Student: A proline sits in a loop at the binding site of this target, a STAS/SEC14 domain-containing protein from Sphingomonadales.

The target sequence is MYRIHVDPAQSIIEVALGGLMTVDEVDAYIADLKQAFVTNQLRDYAMIIDVSACPIQSQEMIKRMGEHMATMPKSRALAVVTGSSLARMQIRRLFTQSYARIVTSASDGRAWVVSGTEPTS

The starting minibinder is SIRAIFRAMNEVMREIVRAQKAGEMSKAVVDRLERRLEKIEKEIKKAGKNKKAERKLKQLKDVLKQTRPAL

Predicted starting complex, target first:
Amino acid sequence: MYRIHVDPAQSIIEVALGGLMTVDEVDAYIADLKQAFVTNQLRDYAMIIDVSACPIQSQEMIKRMGEHMATMPKSRALAVVTGSSLARMQIRRLFTQSYARIVTSASDGRAWVVSGTEPTS
Amino acid sequence: SIRAIFRAMNEVMREIVRAQKAGEMSKAVVDRLERRLEKIEKEIKKAGKNKKAERKLKQLKDVLKQTRPAL
């Protein structure tokens, strides 16, 4: 499952992903994400991706997500919120950007994308 | 039955999600869950092959395979 929320005043896209995602669900998520980009005329955006409800995903899902992400414009900042140190390696393989941070709380994630404050956790 | 097969796979899926969220995933838990999936695979073969069941089994096997090196 996925949820997308846009804060147009700050040009921040907030996403929550959950459960074991199928390839079809990844495709639907990316299509909706791209539509939110167009609808809100986002040009210089930041992103918070909350994956705390995701277990480790299948290799097929990770490959498909990576293929889509390679076609997306770069964000000014990216925070990935995880509740699991176990998933951290899979997240690092998917989110390799220098402007990306893996955080354990939504507040640390927002501090990074709004202020550039390095996460402490 | 095919219903019992899907119920068993859903139980494995829920345990994966719960154990990872709780920080309780271990090699012993992965080994136990892989053994459960081996039994489920035999039941799928006995029930006559079902593509949906085989895809879900493959997904769960791969998730455990990806989990093991992260432990």

How does the binder meet that proline?

Tutor: Binder V17 and Q20, on helix 1, rest against it at target position P55. Helix 3 lies along target I56, S58 and Q59, and other binder side chains cover target L20 and L86. All structures and changes in binding here are computed predictions, not measurements.

Student: What happens in the first trial, with Q20Y in helix 1 and Q66H in helix 3?

Tutor: The pair gives a predicted loss. Binder Q20 hydrogen-bonds to the backbone of target I56, and binder Q66 to target Q59. With rings replacing both amides, the binder cannot be placed reliably, and either change could be responsible.

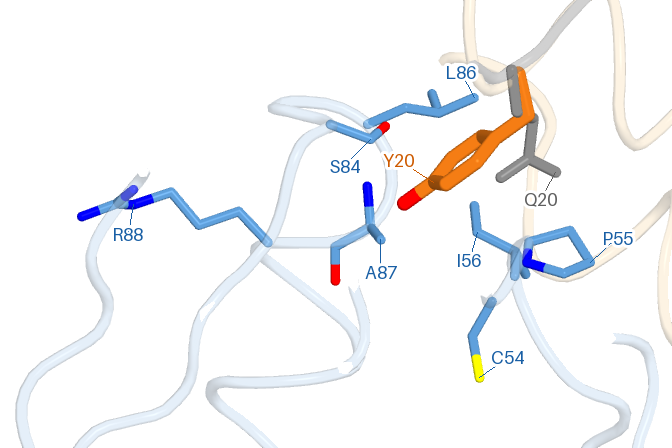
Q20Y overlaid on the earlier pose near target P55, I56 and L86, with the old side chain gray, the new one orange and target residues blue. Only one of the repeated predictions is pictured each time, with dashes for its possible hydrogen bonds; the text goes by what most predictions agree on, which may be fewer bonds.

Student: And Q20F with Q59K, in the binder's helix 3?

Tutor: Again a predicted loss, with no dependable pose. Phenylalanine cannot make the side-chain hydrogen bond of binder Q20, which may matter. Binder Q59 only grazes target L20, M21 and S58 beforehand, but its share cannot be separated.

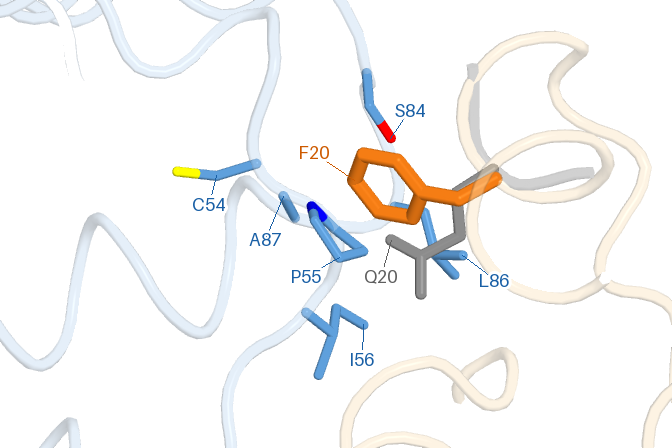
Q20F overlaid on the earlier pose, beside target P55, I56 and L86.

Student: What about K56R, in helix 3?

Tutor: That brings a predicted gain and becomes the working design. The lysine has no lasting contact, whereas arginine just reaches target T22. Its broad, charged tip may suit this polar spot, though so light a contact is thin evidence.

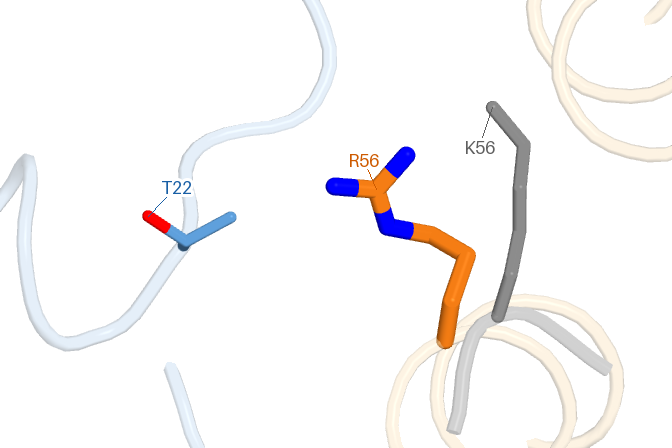
K56R beside target T22.

Student: How does M13A, in helix 1, fare?

Tutor: The predicted gain is large, and the change is kept. Methionine presses against target L20, which alanine hardly reaches. However, binder I16 now settles on that leucine, binder V17 meets target G19, and binder K52 forms a salt bridge with target D24, while binder T67 eases off target I56. Removing bulk seems to let the neighbors sit closer.

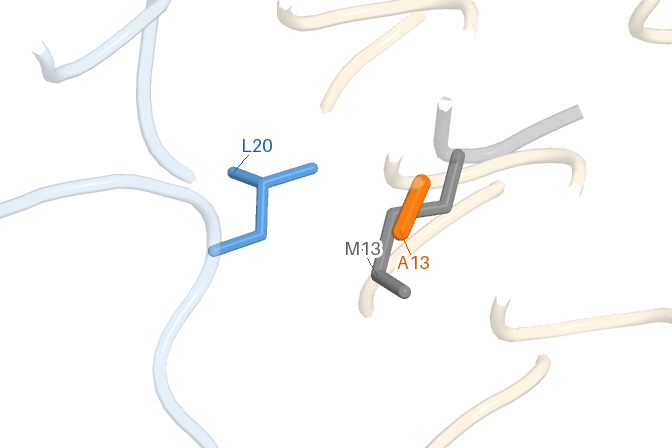
M13A next to target L20.

Student: What does R56N do?

Tutor: It causes a large predicted loss. In the working design, binder R56 now lies against target T22 and hydrogen-bonds to the backbone of target L20. Asparagine is shorter and uncharged, so it probably cannot span that gap, although its placement is uncertain.

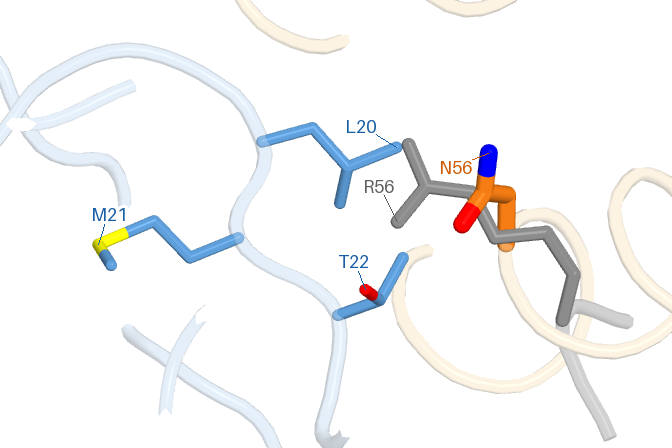
R56N near target L20, M21 and T22.

Student: Suppose D62L in helix 3 comes with L71F at the binder's tip?

Tutor: A large loss is predicted, and no clear pose emerges. Binder D62 contacts target S58 and hydrogen-bonds to the backbone of target Q59, a bond that a leucine side chain cannot make. Binder L71 only brushes target L86. The missing bond is a plausible cause, but the added ring could also interfere.

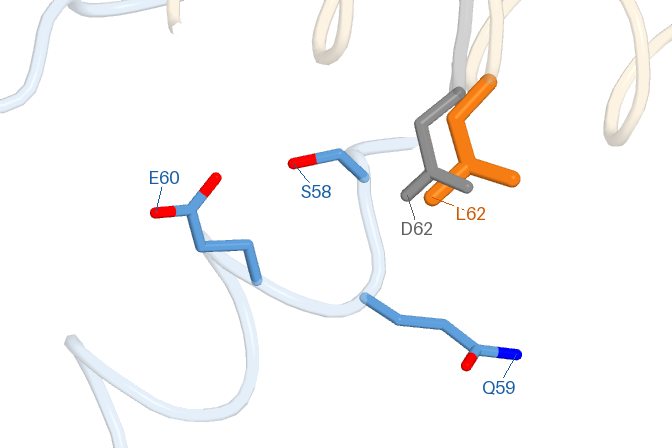
D62L beside target S58, Q59 and E60.

Student: And R56V with T67W, both in helix 3?

Tutor: This too is a large predicted loss, leaving the binding geometry unresolved. Valine cannot reproduce the arginine's bond to the target L20 backbone. Tryptophan adds considerable bulk where threonine only skims target I56, so lost bonding, crowding or both may contribute.

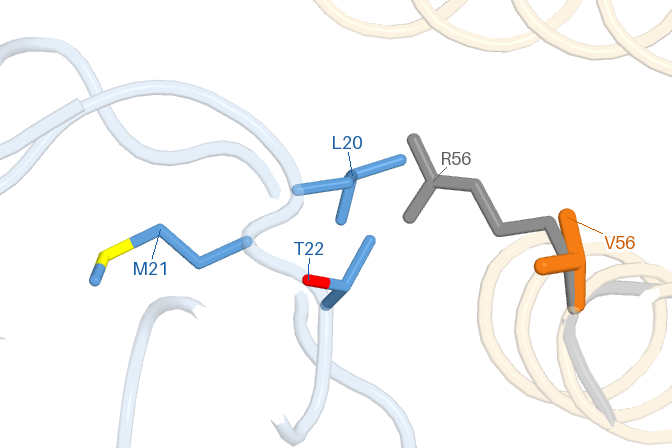
R56V overlaid on the earlier pose near target L20, M21 and T22.

Student: What comes of Q20H?

Tutor: A large predicted loss. Binder Q20 touches target P55 and L86 and hydrogen-bonds to target S84 and the I56 backbone. Histidine lies against target P55 and I56 without either bond. Contacts shift elsewhere too: binder I16 leaves target P55, and new ones, including a bond from binder Q66 to the target Q57 backbone, apparently fail to compensate.

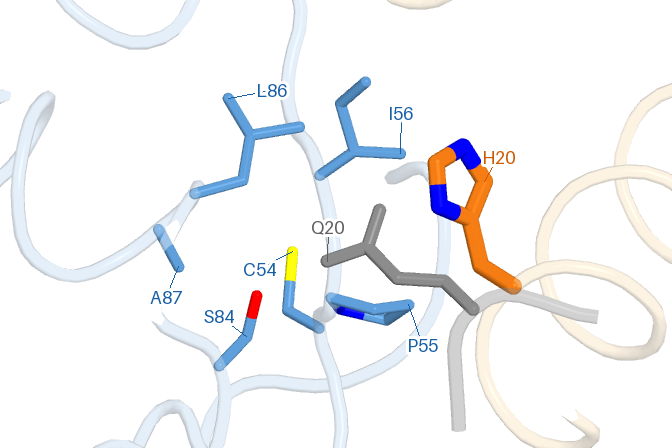
Q20H among target P55, I56, S84 and L86.

Student: Does V17Q, in helix 1, make a difference?

Tutor: Predicted binding is about level, so valine stays. Glutamine preserves the contacts with target G19 and P55 and adds a hydrogen bond to the target A53 backbone. Meanwhile binder Q20 loses its bond to target S84, so the two effects may cancel.

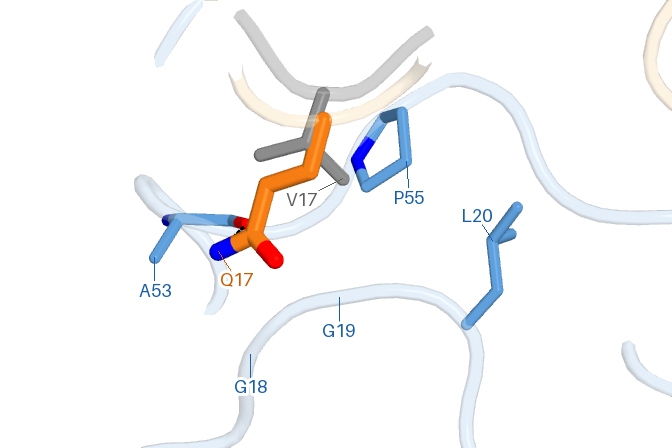
V17Q near target G19, A53 and P55.

Student: How about A13E?

Tutor: The result is a predicted loss. Glutamate leans on target L20 as methionine did, and the earlier arrangement returns. Binder T67 regains target I56, while binder I16, V17 and K52 lose target L20, G19 and D24, respectively. Since two chemically different side chains give the same pattern, size is the likely problem.

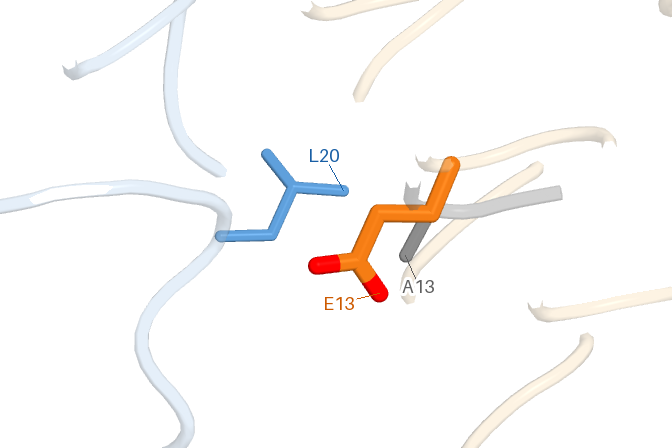
A13E next to target L20.

Student: What if Q20H is combined with P69K, in helix 3?

Tutor: Together they yield a predicted gain, and both enter the working design. Histidine gives up the glutamine's bonds, but nestles against target C54 and P55 and hydrogen-bonds to the C54 backbone. Binder M25 and A70 pick up target L86, while the binder K52 salt bridge and R56 contacts disappear.

Neither proline nor lysine at binder position 69 holds a contact, yet P69K is all that separates this trial from Q20H alone. Proline disrupts helical hydrogen bonding, so replacing it may let the end of helix 3 settle differently. What P69K does without histidine is unknown.

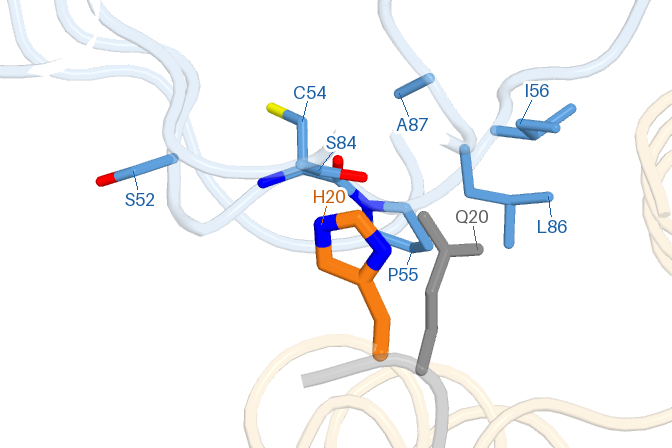
Q20H among target C54, P55, I56 and L86.

Student: And V17Q with K21S, both in helix 1?

Tutor: The prediction hardly moves, and neither is kept. Glutamine again bonds to the target A53 backbone and retains target P55, but leaves target G19. Serine drops the lysine's contact with target A53. The new bond may simply offset the lost packing.

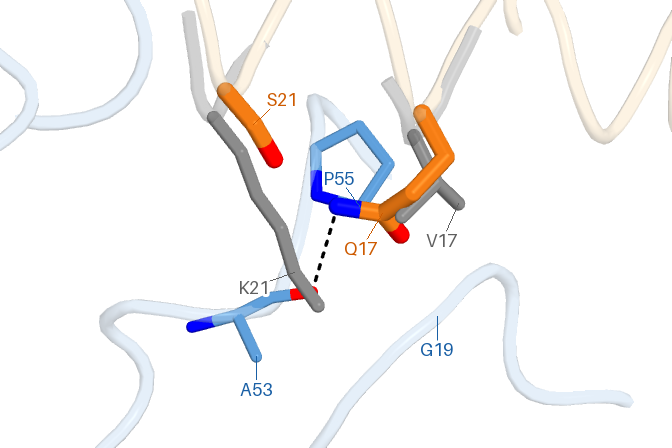
V17Q and K21S near target G19, A53 and P55.

Student: What follows from A70T, at the end of helix 3?

Tutor: A loss is predicted. Alanine sits against target L86, whereas threonine meets target I56, and binder M25 also loses its hold on that leucine. A branched side chain, less suited to a helix, may disturb this hydrophobic corner.

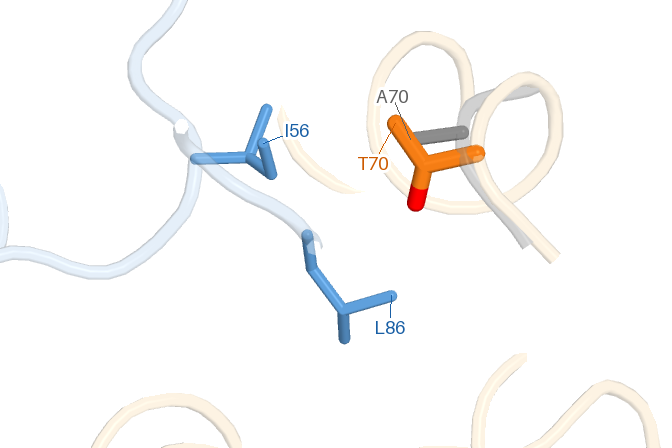
A70T with target I56 and L86.

Student: How does K51P, in helix 3, turn out?

Tutor: Predicted binding is essentially unchanged, and lysine stays. Neither residue keeps contact with the target. The position is near the start of the helix, where proline is generally easier to accommodate.

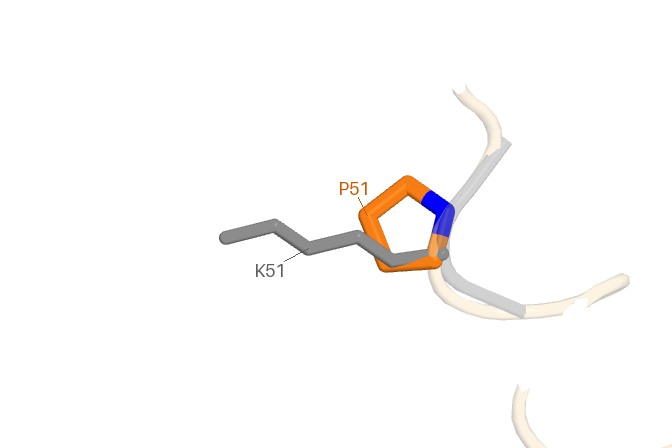
K51P, with no target residue close enough to show.

Student: What about K21A with D62V?

Tutor: They produce a large predicted loss, with no trustworthy pose. Beforehand, binder K21 touches target A53, and binder D62 lies against target S58 and Q59, bonding to the latter's backbone. Shortening binder K21 is tolerated in the V17Q and K21S pair, so suspicion falls on D62V, though no trial isolates it.

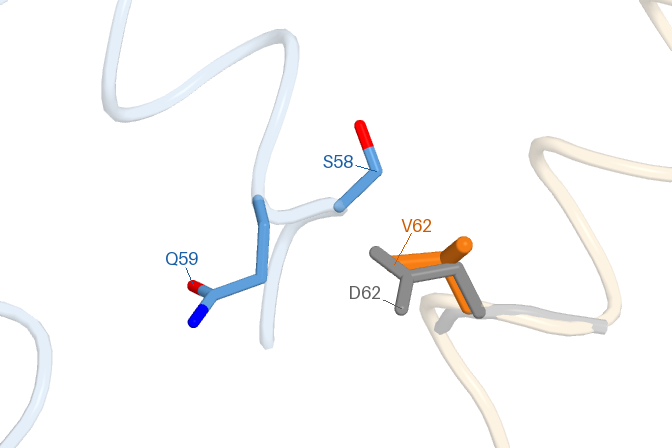
D62V overlaid on the earlier pose beside target S58 and Q59.

Student: And A28S, in helix 2?

Tutor: It is about neutral in the prediction and is not carried forward. Neither alanine nor serine engages the target steadily, so the added hydroxyl presumably has no partner there.

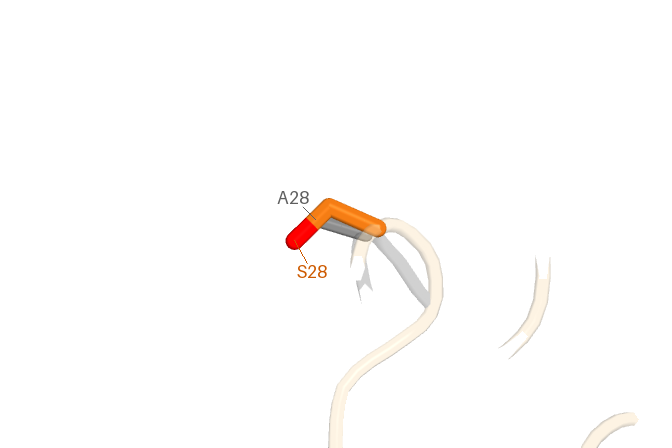
A28S, with no target residue near enough to draw.

Student: Which design is best overall?

Tutor: The one carrying M13A, Q20H, K56R and P69K, with a large predicted gain over the start and a confidently modelled interface.

Its sequence is SIRAIFRAMNEVAREIVRAHKAGEMSKAVVDRLERRLEKIEKEIKKAGKNKKAERRLKQLKDVLKQTRKAL

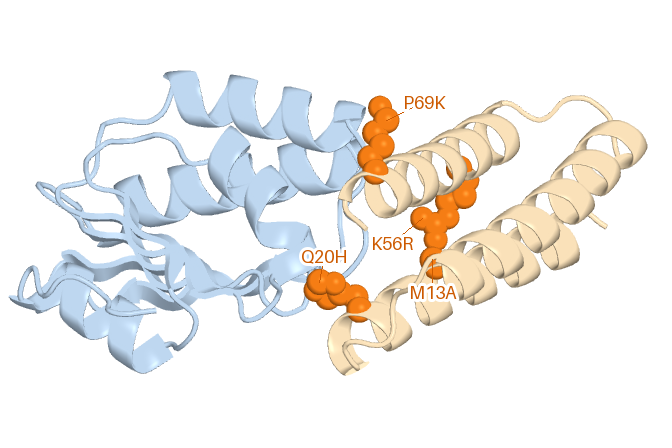
The whole final complex, with the target pale blue, the binder pale orange and side chains that differ from the start as orange spheres.

Student: So what does this target want from a binder?

Tutor: The predictions favor hydrophobic packing combined with hydrogen bonds to exposed backbone. Binder I16, V17 and V63 cover the patch around target L20 and P55, while binder M25, A70 and L71 gather around target L86. Binder H20, Q59 and D62 bond to the backbone of target C54, M21 and Q59, respectively.

On the binder, they favor small alanines at 13 and 70, and a hydrogen-bonding side chain at 20: glutamine, or histidine when lysine replaces proline at 69. Arginine is preferred at 56, although its contacts do not persist in the final model. They argue against long side chains at 13, short ones at 56 and threonine at 70. Less certainly, because those changes come in pairs, they also disfavor tyrosine or phenylalanine at 20 and hydrophobic replacements for the aspartate at 62.